The starting design is a 125-residue nanobody that meets its target, a TfoX C-terminal domain-containing protein from Candidatus Peregrinibacteria, through CDR1 and CDR3. All structures here are computed, and each verdict reflects a prediction about the interface, not a measured affinity.

Target sequence: MGQLKTLPNIGKKMEKHLSEIGVSTLNDLKKMGALEAWRRIRAKDPQKDCCICALYALEGAIMGIRWHELPEKVKEALREKANEERTASF

Starting nanobody: DVQLVESGGGSVQAGGSLRLSCAASGKTFSLKGMGWFRQAPGKEREGVAAGSTDGGTTYYADSVKGRFTVSLDNAENTVYLQMNSLKPEDTALYYCAANVLNLGTYGREKDYNYWGQGTQVTVSS

In silico complex, binder last:
Amino acid sequence: MGQLKTLPNIGKKMEKHLSEIGVSTLNDLKKMGALEAWRRIRAKDPQKDCCICALYALEGAIMGIRWHELPEKVKEALREKANEERTASF
Amino acid sequence: DVQLVESGGGSVQAGGSLRLSCAASGKTFSLKGMGWFRQAPGKEREGVAAGSTDGGTTYYADSVKGRFTVSLDNAENTVYLQMNSLKPEDTALYYCAANVLNLGTYGREKDYNYWGQGTQVTVSS
Repeated sequence: MGQLKTLPNIGKKMEKHLSEIGVSTLNDLKKMGALEAWRRIRAKDPQKDCCICALYALEGAIMGIRWHELPEKVKEALREKANEERTASF
Repeated sequence: DVQLVESGGGSVQAGGSLRLSCAASGKTFSLKGMGWFRQAPGKEREGVAAGSTDGGTTYYADSVKGRFTVSLDNAENTVYLQMNSLKPEDTALYYCAANVLNLGTYGREKDYNYWGQGTQVTVSS
């Protein structure tokens, strides 16, 4: 639990969200991946309104960098997959 | 960002072997997989072989299984393609590619984010 707060971009609120989907360590997050973790957090959110910035934050945490430092190609790839999720919902 | 540079292409007779190399430079910490695609004249580019940077996954097209071997050297950020028992139908422009998301779809061109310029492989009968 406290281990996740030592990661970049991960605050108390995100740590709580991650614990609710069974992610308590960096290794757990790496195995699940940022996109799947983001999807599961959204699935538990009654409003299903999870900012794309949260997705970038999770990927940055995995890489050990602030989310603003993500290469643009990484952000593009994450946005593309996030948009596929939204367009699949009718 | 990331640059990919292929080498090792050339001409061989059928039954011969070649080894391709692709060195990645730049922000290579972002790469989750590397691999090879090829495009023969008049055909669509197709996946050949790829692997994850964590070593957990490899992919081979059916047409090259048993003849080609992909390997990754993470310390050198380099992917190799050992091509044995080459056939004239292996003649193509071979591209190195790298992806930044671990999606498990290593044969799909659209899941790759960085591309090399290509190196020609020609196999004569």

Numbering is sequential along each chain, not by an antibody scheme. In CDR1, binder K27 rests on target P71, binder F29 lies against target M63, I65 and P71, and binder K32 forms a salt bridge with target E59. In CDR3, binder V100, L101, L103 and Y114 touch target V74, A77/L78, K81 and K73, respectively. Target K81 also pairs with binder D111 and sits near the like charge of binder R108. All changes below are in the binder.

The first candidate, S30M+V100L, is predicted to bind better than the start. In CDR1, the small S30 only grazes target M63, P71 and V74, whereas methionine settles against P71, K73 and V74. In CDR3, position 100 trades target V74 for K73, while binder Y114 loses its packing against that lysine. Longer nonpolar side chains probably cover this patch more fully, including the lysine's hydrocarbon stem, though the credit cannot be divided. Both changes enter the running best.

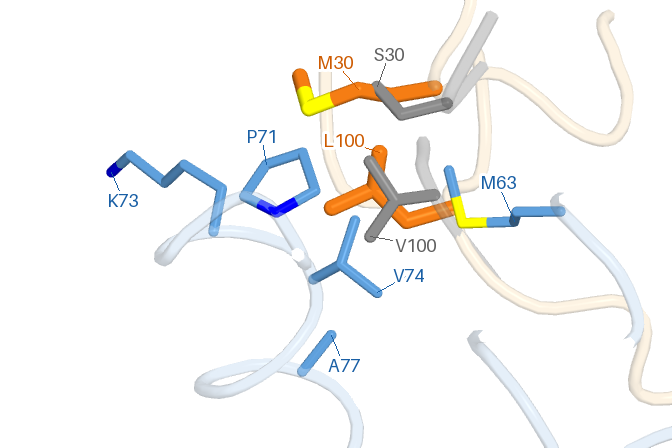
S30M and V100L near target M63, P71, K73, V74 and A77, with old side chains gray, new ones orange and target residues blue. In every panel, a dashed line is a polar contact in that particular model; the text follows the consensus of the predictions, so the two can differ.

L103F+G104S, both in CDR3, outperforms the running best in silico. Leucine at 103 touches target L35 and K81, and phenylalanine keeps only K81. Serine at 104 brushes target K31 and M32, where glycine has no lasting contact, and binder N102 now leans on target K30. An aromatic face may suit the lysine stem, or serine may adjust the loop. The pair is carried forward, giving a running best with M30, L100, F103 and S104.

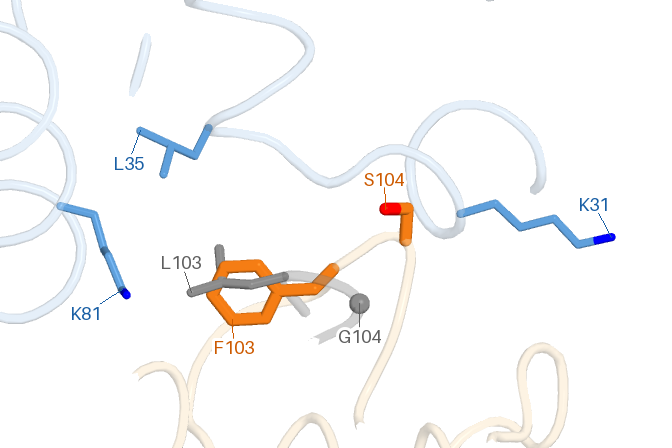
L103F and G104S with target K31, L35 and K81.

With T57D+G107D, the design is predicted to bind much worse. T57 in CDR2 skims target K31, and the aspartate here holds no persistent contact. Position 107 in CDR3 has none before or after. The contacts do little to explain such a drop, although losing a glycine could restrict the loop's shape. The running best stays.

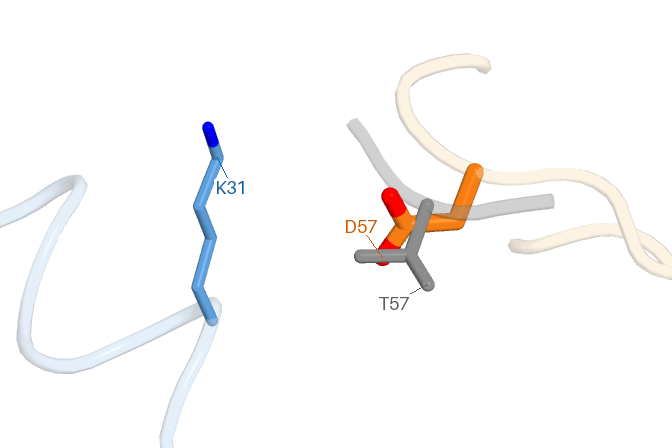
T57D and target K31.

K32A+N113L underperforms by a wide margin in silico. In the running best, binder K32 pairs with target E59 and lies along M63, while N113 in CDR3 only just reaches target A77. Alanine offers neither lysine's charge nor its length, which is a plausible cause. The candidate cannot be placed reliably on the target, so its new contacts are unknown.

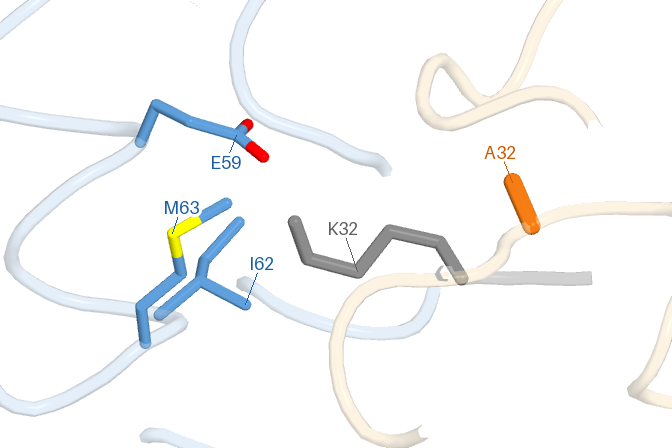
K32A with target E59, I62 and M63.

F29S+K32A, both in CDR1, is also predicted to bind far worse, with no dependable placement. Serine removes the ring that rests on target P71, and alanine again removes the partner of target E59. Aromatic rings often stack well on proline, so either loss could matter.

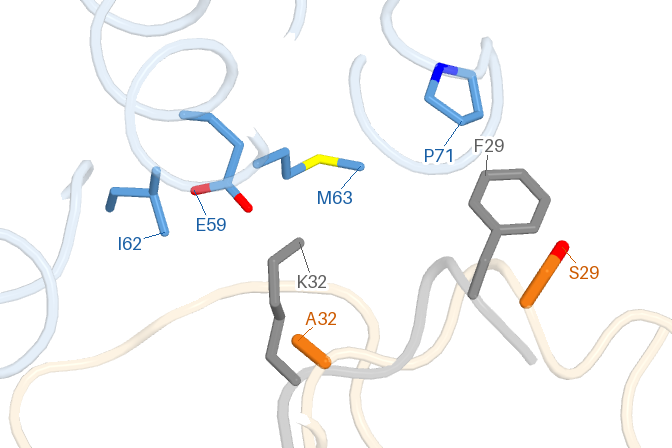
F29S and K32A with target E59, I62, M63 and P71.

For L100I+L101A, the computed result is a steep fall below the running best. Binder L100 lies against target K73 and A77, and L101 against A77 and L78, so together they cover a stretch of helix. Isoleucine branches closer to the backbone and alanine is much shorter, which may spoil that fit. No trustworthy arrangement emerges to show how.

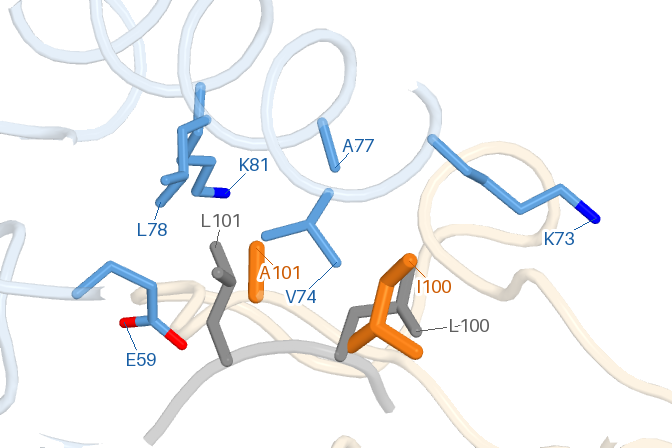
L100I and L101A with target E59, K73, V74, A77, L78 and K81.

K32L+N113G heavily underperforms in silico, and its position on the target is uncertain. Leucine could in principle keep some nonpolar contact with target M63, but it cannot form a salt bridge with E59. Glycine removes a side chain that only grazes target A77. Three different candidates lacking K32 now fare alike, which points to the lysine, although each carries a second change.

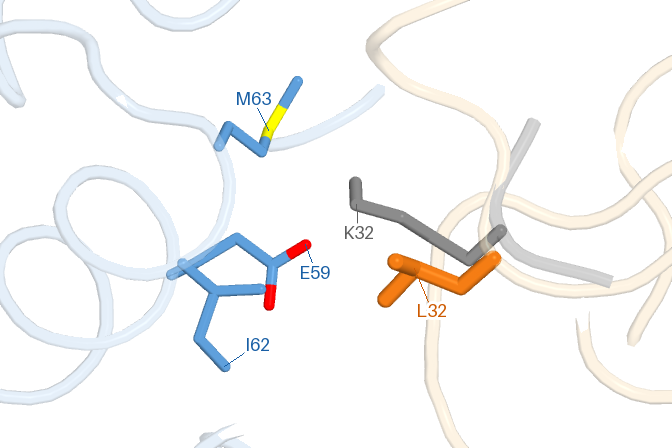
K32L with target E59, I62 and M63.

F29L+Y114I is predicted to bind much more weakly. Leucine keeps position 29 hydrophobic but lacks the flat ring that meets target P71. Y114 has only a faint contact with target K73, though it might also support the base of CDR3. With no reliable model of the complex, the two losses cannot be separated.

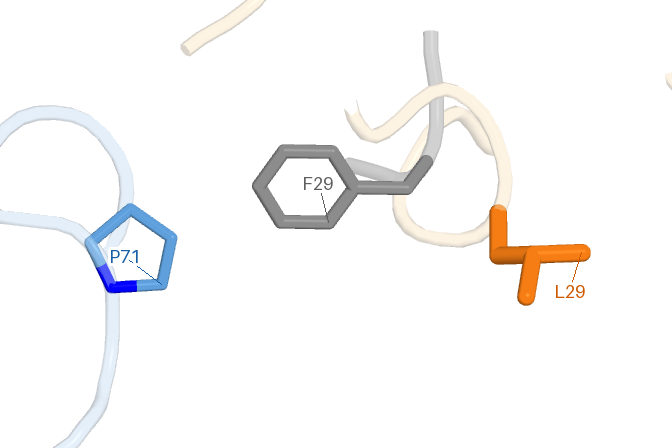
F29L and target P71.

The next candidate, F29D+L100M, underperforms sharply in silico and yields no convincing binding mode. Aspartate puts a charge where the ring meets nonpolar target P71, a likely mismatch. Methionine is a milder substitute for the leucine on target K73 and A77, so this result says little about methionine alone.

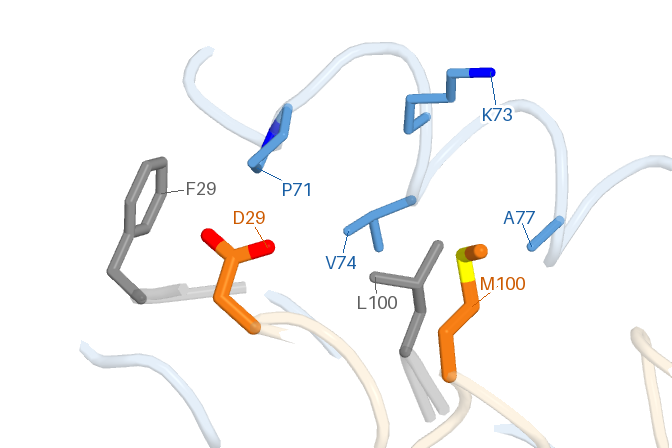
F29D and L100M with target P71, K73, V74 and A77.

Predicted binding is far worse with L101Q+F103L, which also lacks a credible placement. Glutamine brings a polar amide to the position facing nonpolar target A77 and L78, and leucine replaces the ring on target K81. Since earlier designs dock with L103, suspicion falls more on glutamine, though those designs also have glycine at 104.

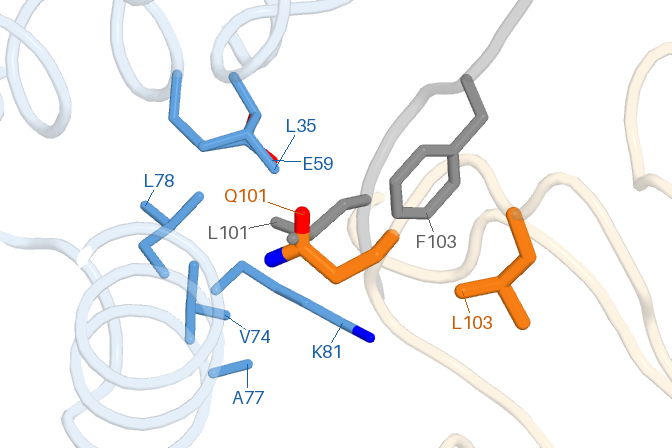
L101Q and F103L with target L35, E59, V74, A77, L78 and K81.

F29L+Y114D is likewise predicted to bind far worse. Aspartate at 114 might seem a natural partner for target K73, which the tyrosine only skims, but the prediction settles on no clear arrangement. Losing the ring on target P71 is the common thread with F29L+Y114I, although both candidates also lose Y114.

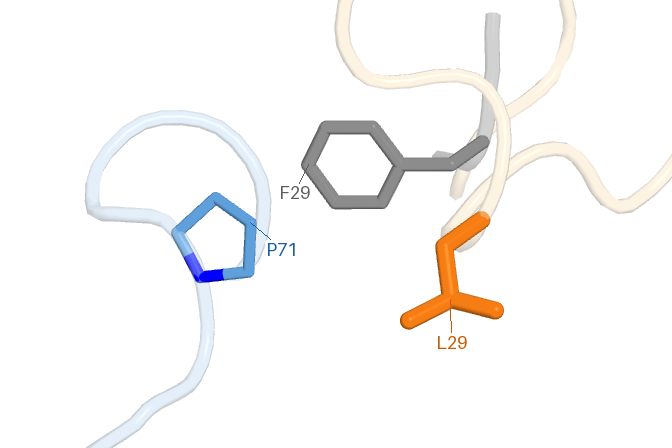
F29L beside target P71.

L100D+N102D underperforms greatly in silico, with the nanobody adopting a different pose. Position 100 goes from lying against target K73 and A77 to having no stable contact, and position 102 moves from target K30 to K73. Nearby lysines do not guarantee a home for an acid: aspartate probably cannot replace the nonpolar surface that leucine supplies.

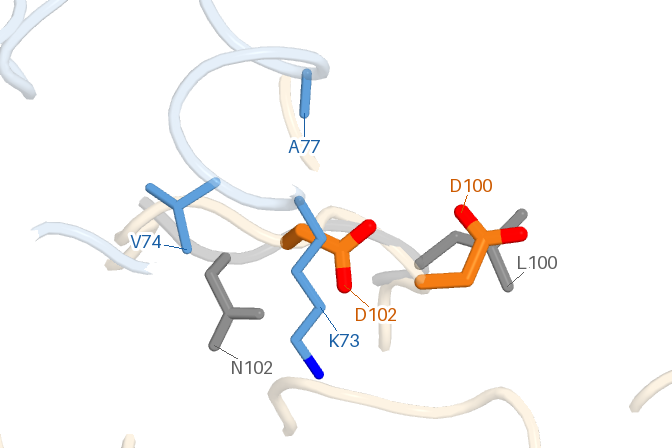
L100D and N102D with target K73, V74 and A77, the old binder laid onto the new pose.

L100Y+N102L is predicted to bind considerably worse, and its docking is unresolved. Tyrosine may be too bulky for leucine's place on target K73 and A77. At 102, leucine removes the polar amide beside target K30. Simply adding size and hydrophobicity does not appear to suit this part of CDR3.

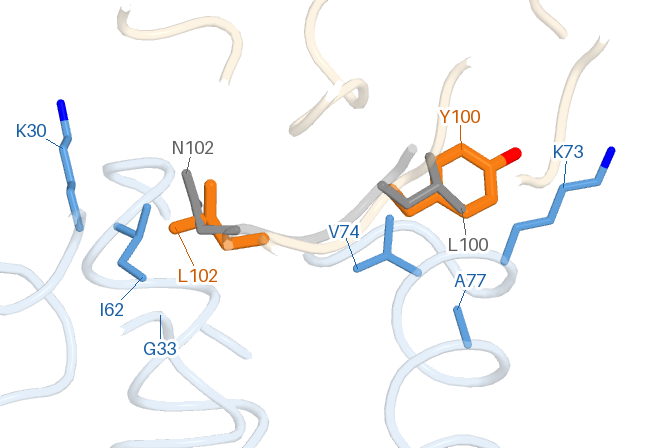
L100Y and N102L with target K30, G33, I62, K73, V74 and A77.

M30S+L100V, which restores two starting residues, falls far short of the running best in silico. The shorter side chains presumably give up much of methionine's contact with target P71, K73 and V74 and leucine's with K73 and A77. This supports the value of M30 and L100 as a pair. The old contacts do not explain why this candidate has no reliable placement when the start docks with the same two residues.

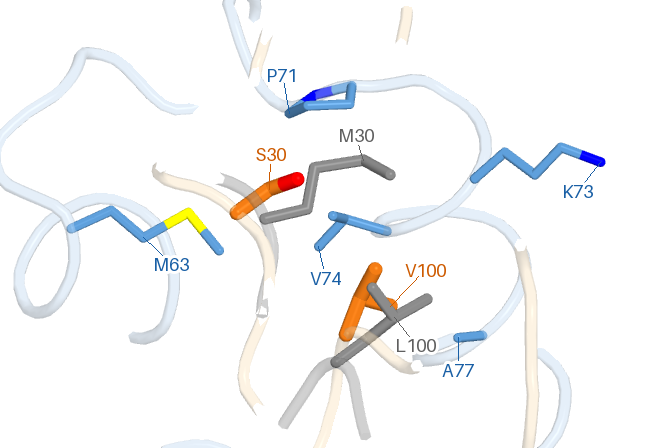
M30S and L100V with target M63, P71, K73, V74 and A77.

G56Q+F103T is predicted to bind worse, though less drastically. In CDR2, glycine brushes target K31, and glutamine adds only a glancing touch on N27. Threonine at 103 loses the contact with target K81 and merely grazes K31. Giving up a large nonpolar side chain is a plausible cost, but replacing the glycine may contribute too.

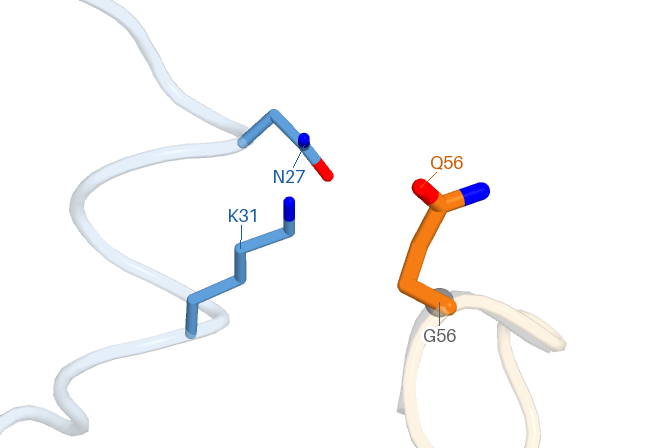
G56Q with target N27 and K31.

T57D+N99R outperforms the running best in silico. Where threonine only skims target K31, aspartate now forms a salt bridge with it. Position 99 in CDR3 has no sustained target contact as asparagine or arginine, so any effect there is probably indirect. T57D makes no such bridge alongside G107D, which suggests that its value depends on the accompanying change: G107D may hinder it, N99R may help it, or both. The two changes are kept.

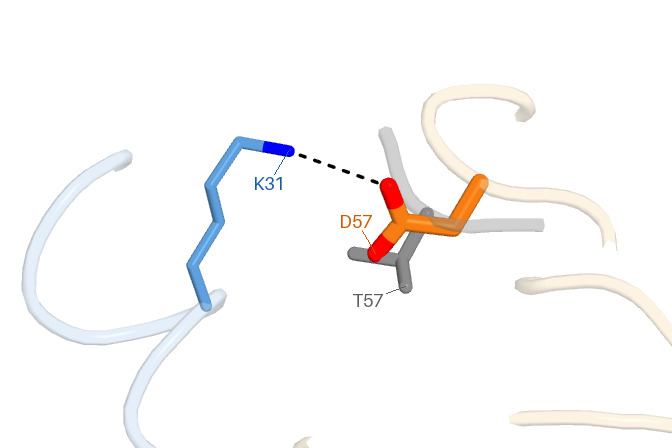
T57D beside target K31.

That candidate is the overall best, carrying S30M+T57D+N99R+V100L+L103F+G104S. It has a confidently modelled interface and is predicted to bind far better than the start.

Final nanobody: DVQLVESGGGSVQAGGSLRLSCAASGKTFMLKGMGWFRQAPGKEREGVAAGSTDGGDTYYADSVKGRFTVSLDNAENTVYLQMNSLKPEDTALYYCAARLLNFSTYGREKDYNYWGQGTQVTVSS

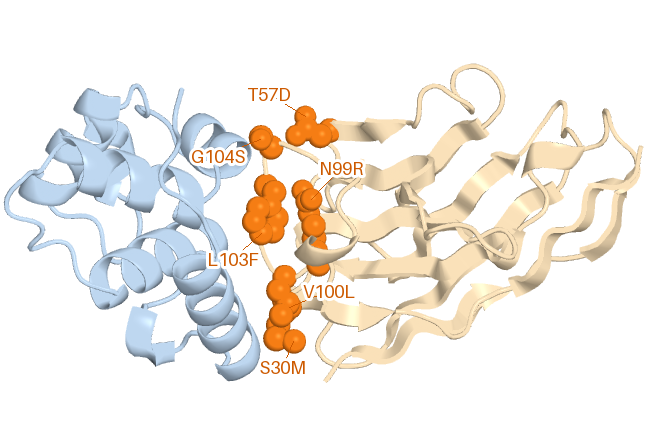
The whole final complex, with the target pale blue, the binder pale orange and side chains that differ from the start as orange spheres.

For this target, the predictions favor a nonpolar core with matched charges around it, bearing in mind that every change is tested in a pair. In CDR1, that means an aromatic F29 against target M63 and P71, a long nonpolar M30 across target P71, K73 and V74, and a positive K32 reaching target E59. In CDR3, it means leucines at 100 and 101 along target K73, V74, A77 and L78, and a large hydrophobic side chain, preferably phenylalanine, at 103 against target K81.

The target's lysines also take polar partners in the final model. Binder D54 and D57 form salt bridges with target K30 and K31, and binder N102 rests against K30. Target K81 has a salt bridge with binder D111 and a backbone hydrogen bond involving binder K110.

The predictions argue against neutralizing binder K32, removing the ring at 29, shrinking the side chains at 30, 100, 101 or 103, or putting polar groups on the nonpolar patch. Extra bulk at 100 also looks risky, and added acids look most promising where they can actually reach a target lysine without displacing a hydrophobic contact.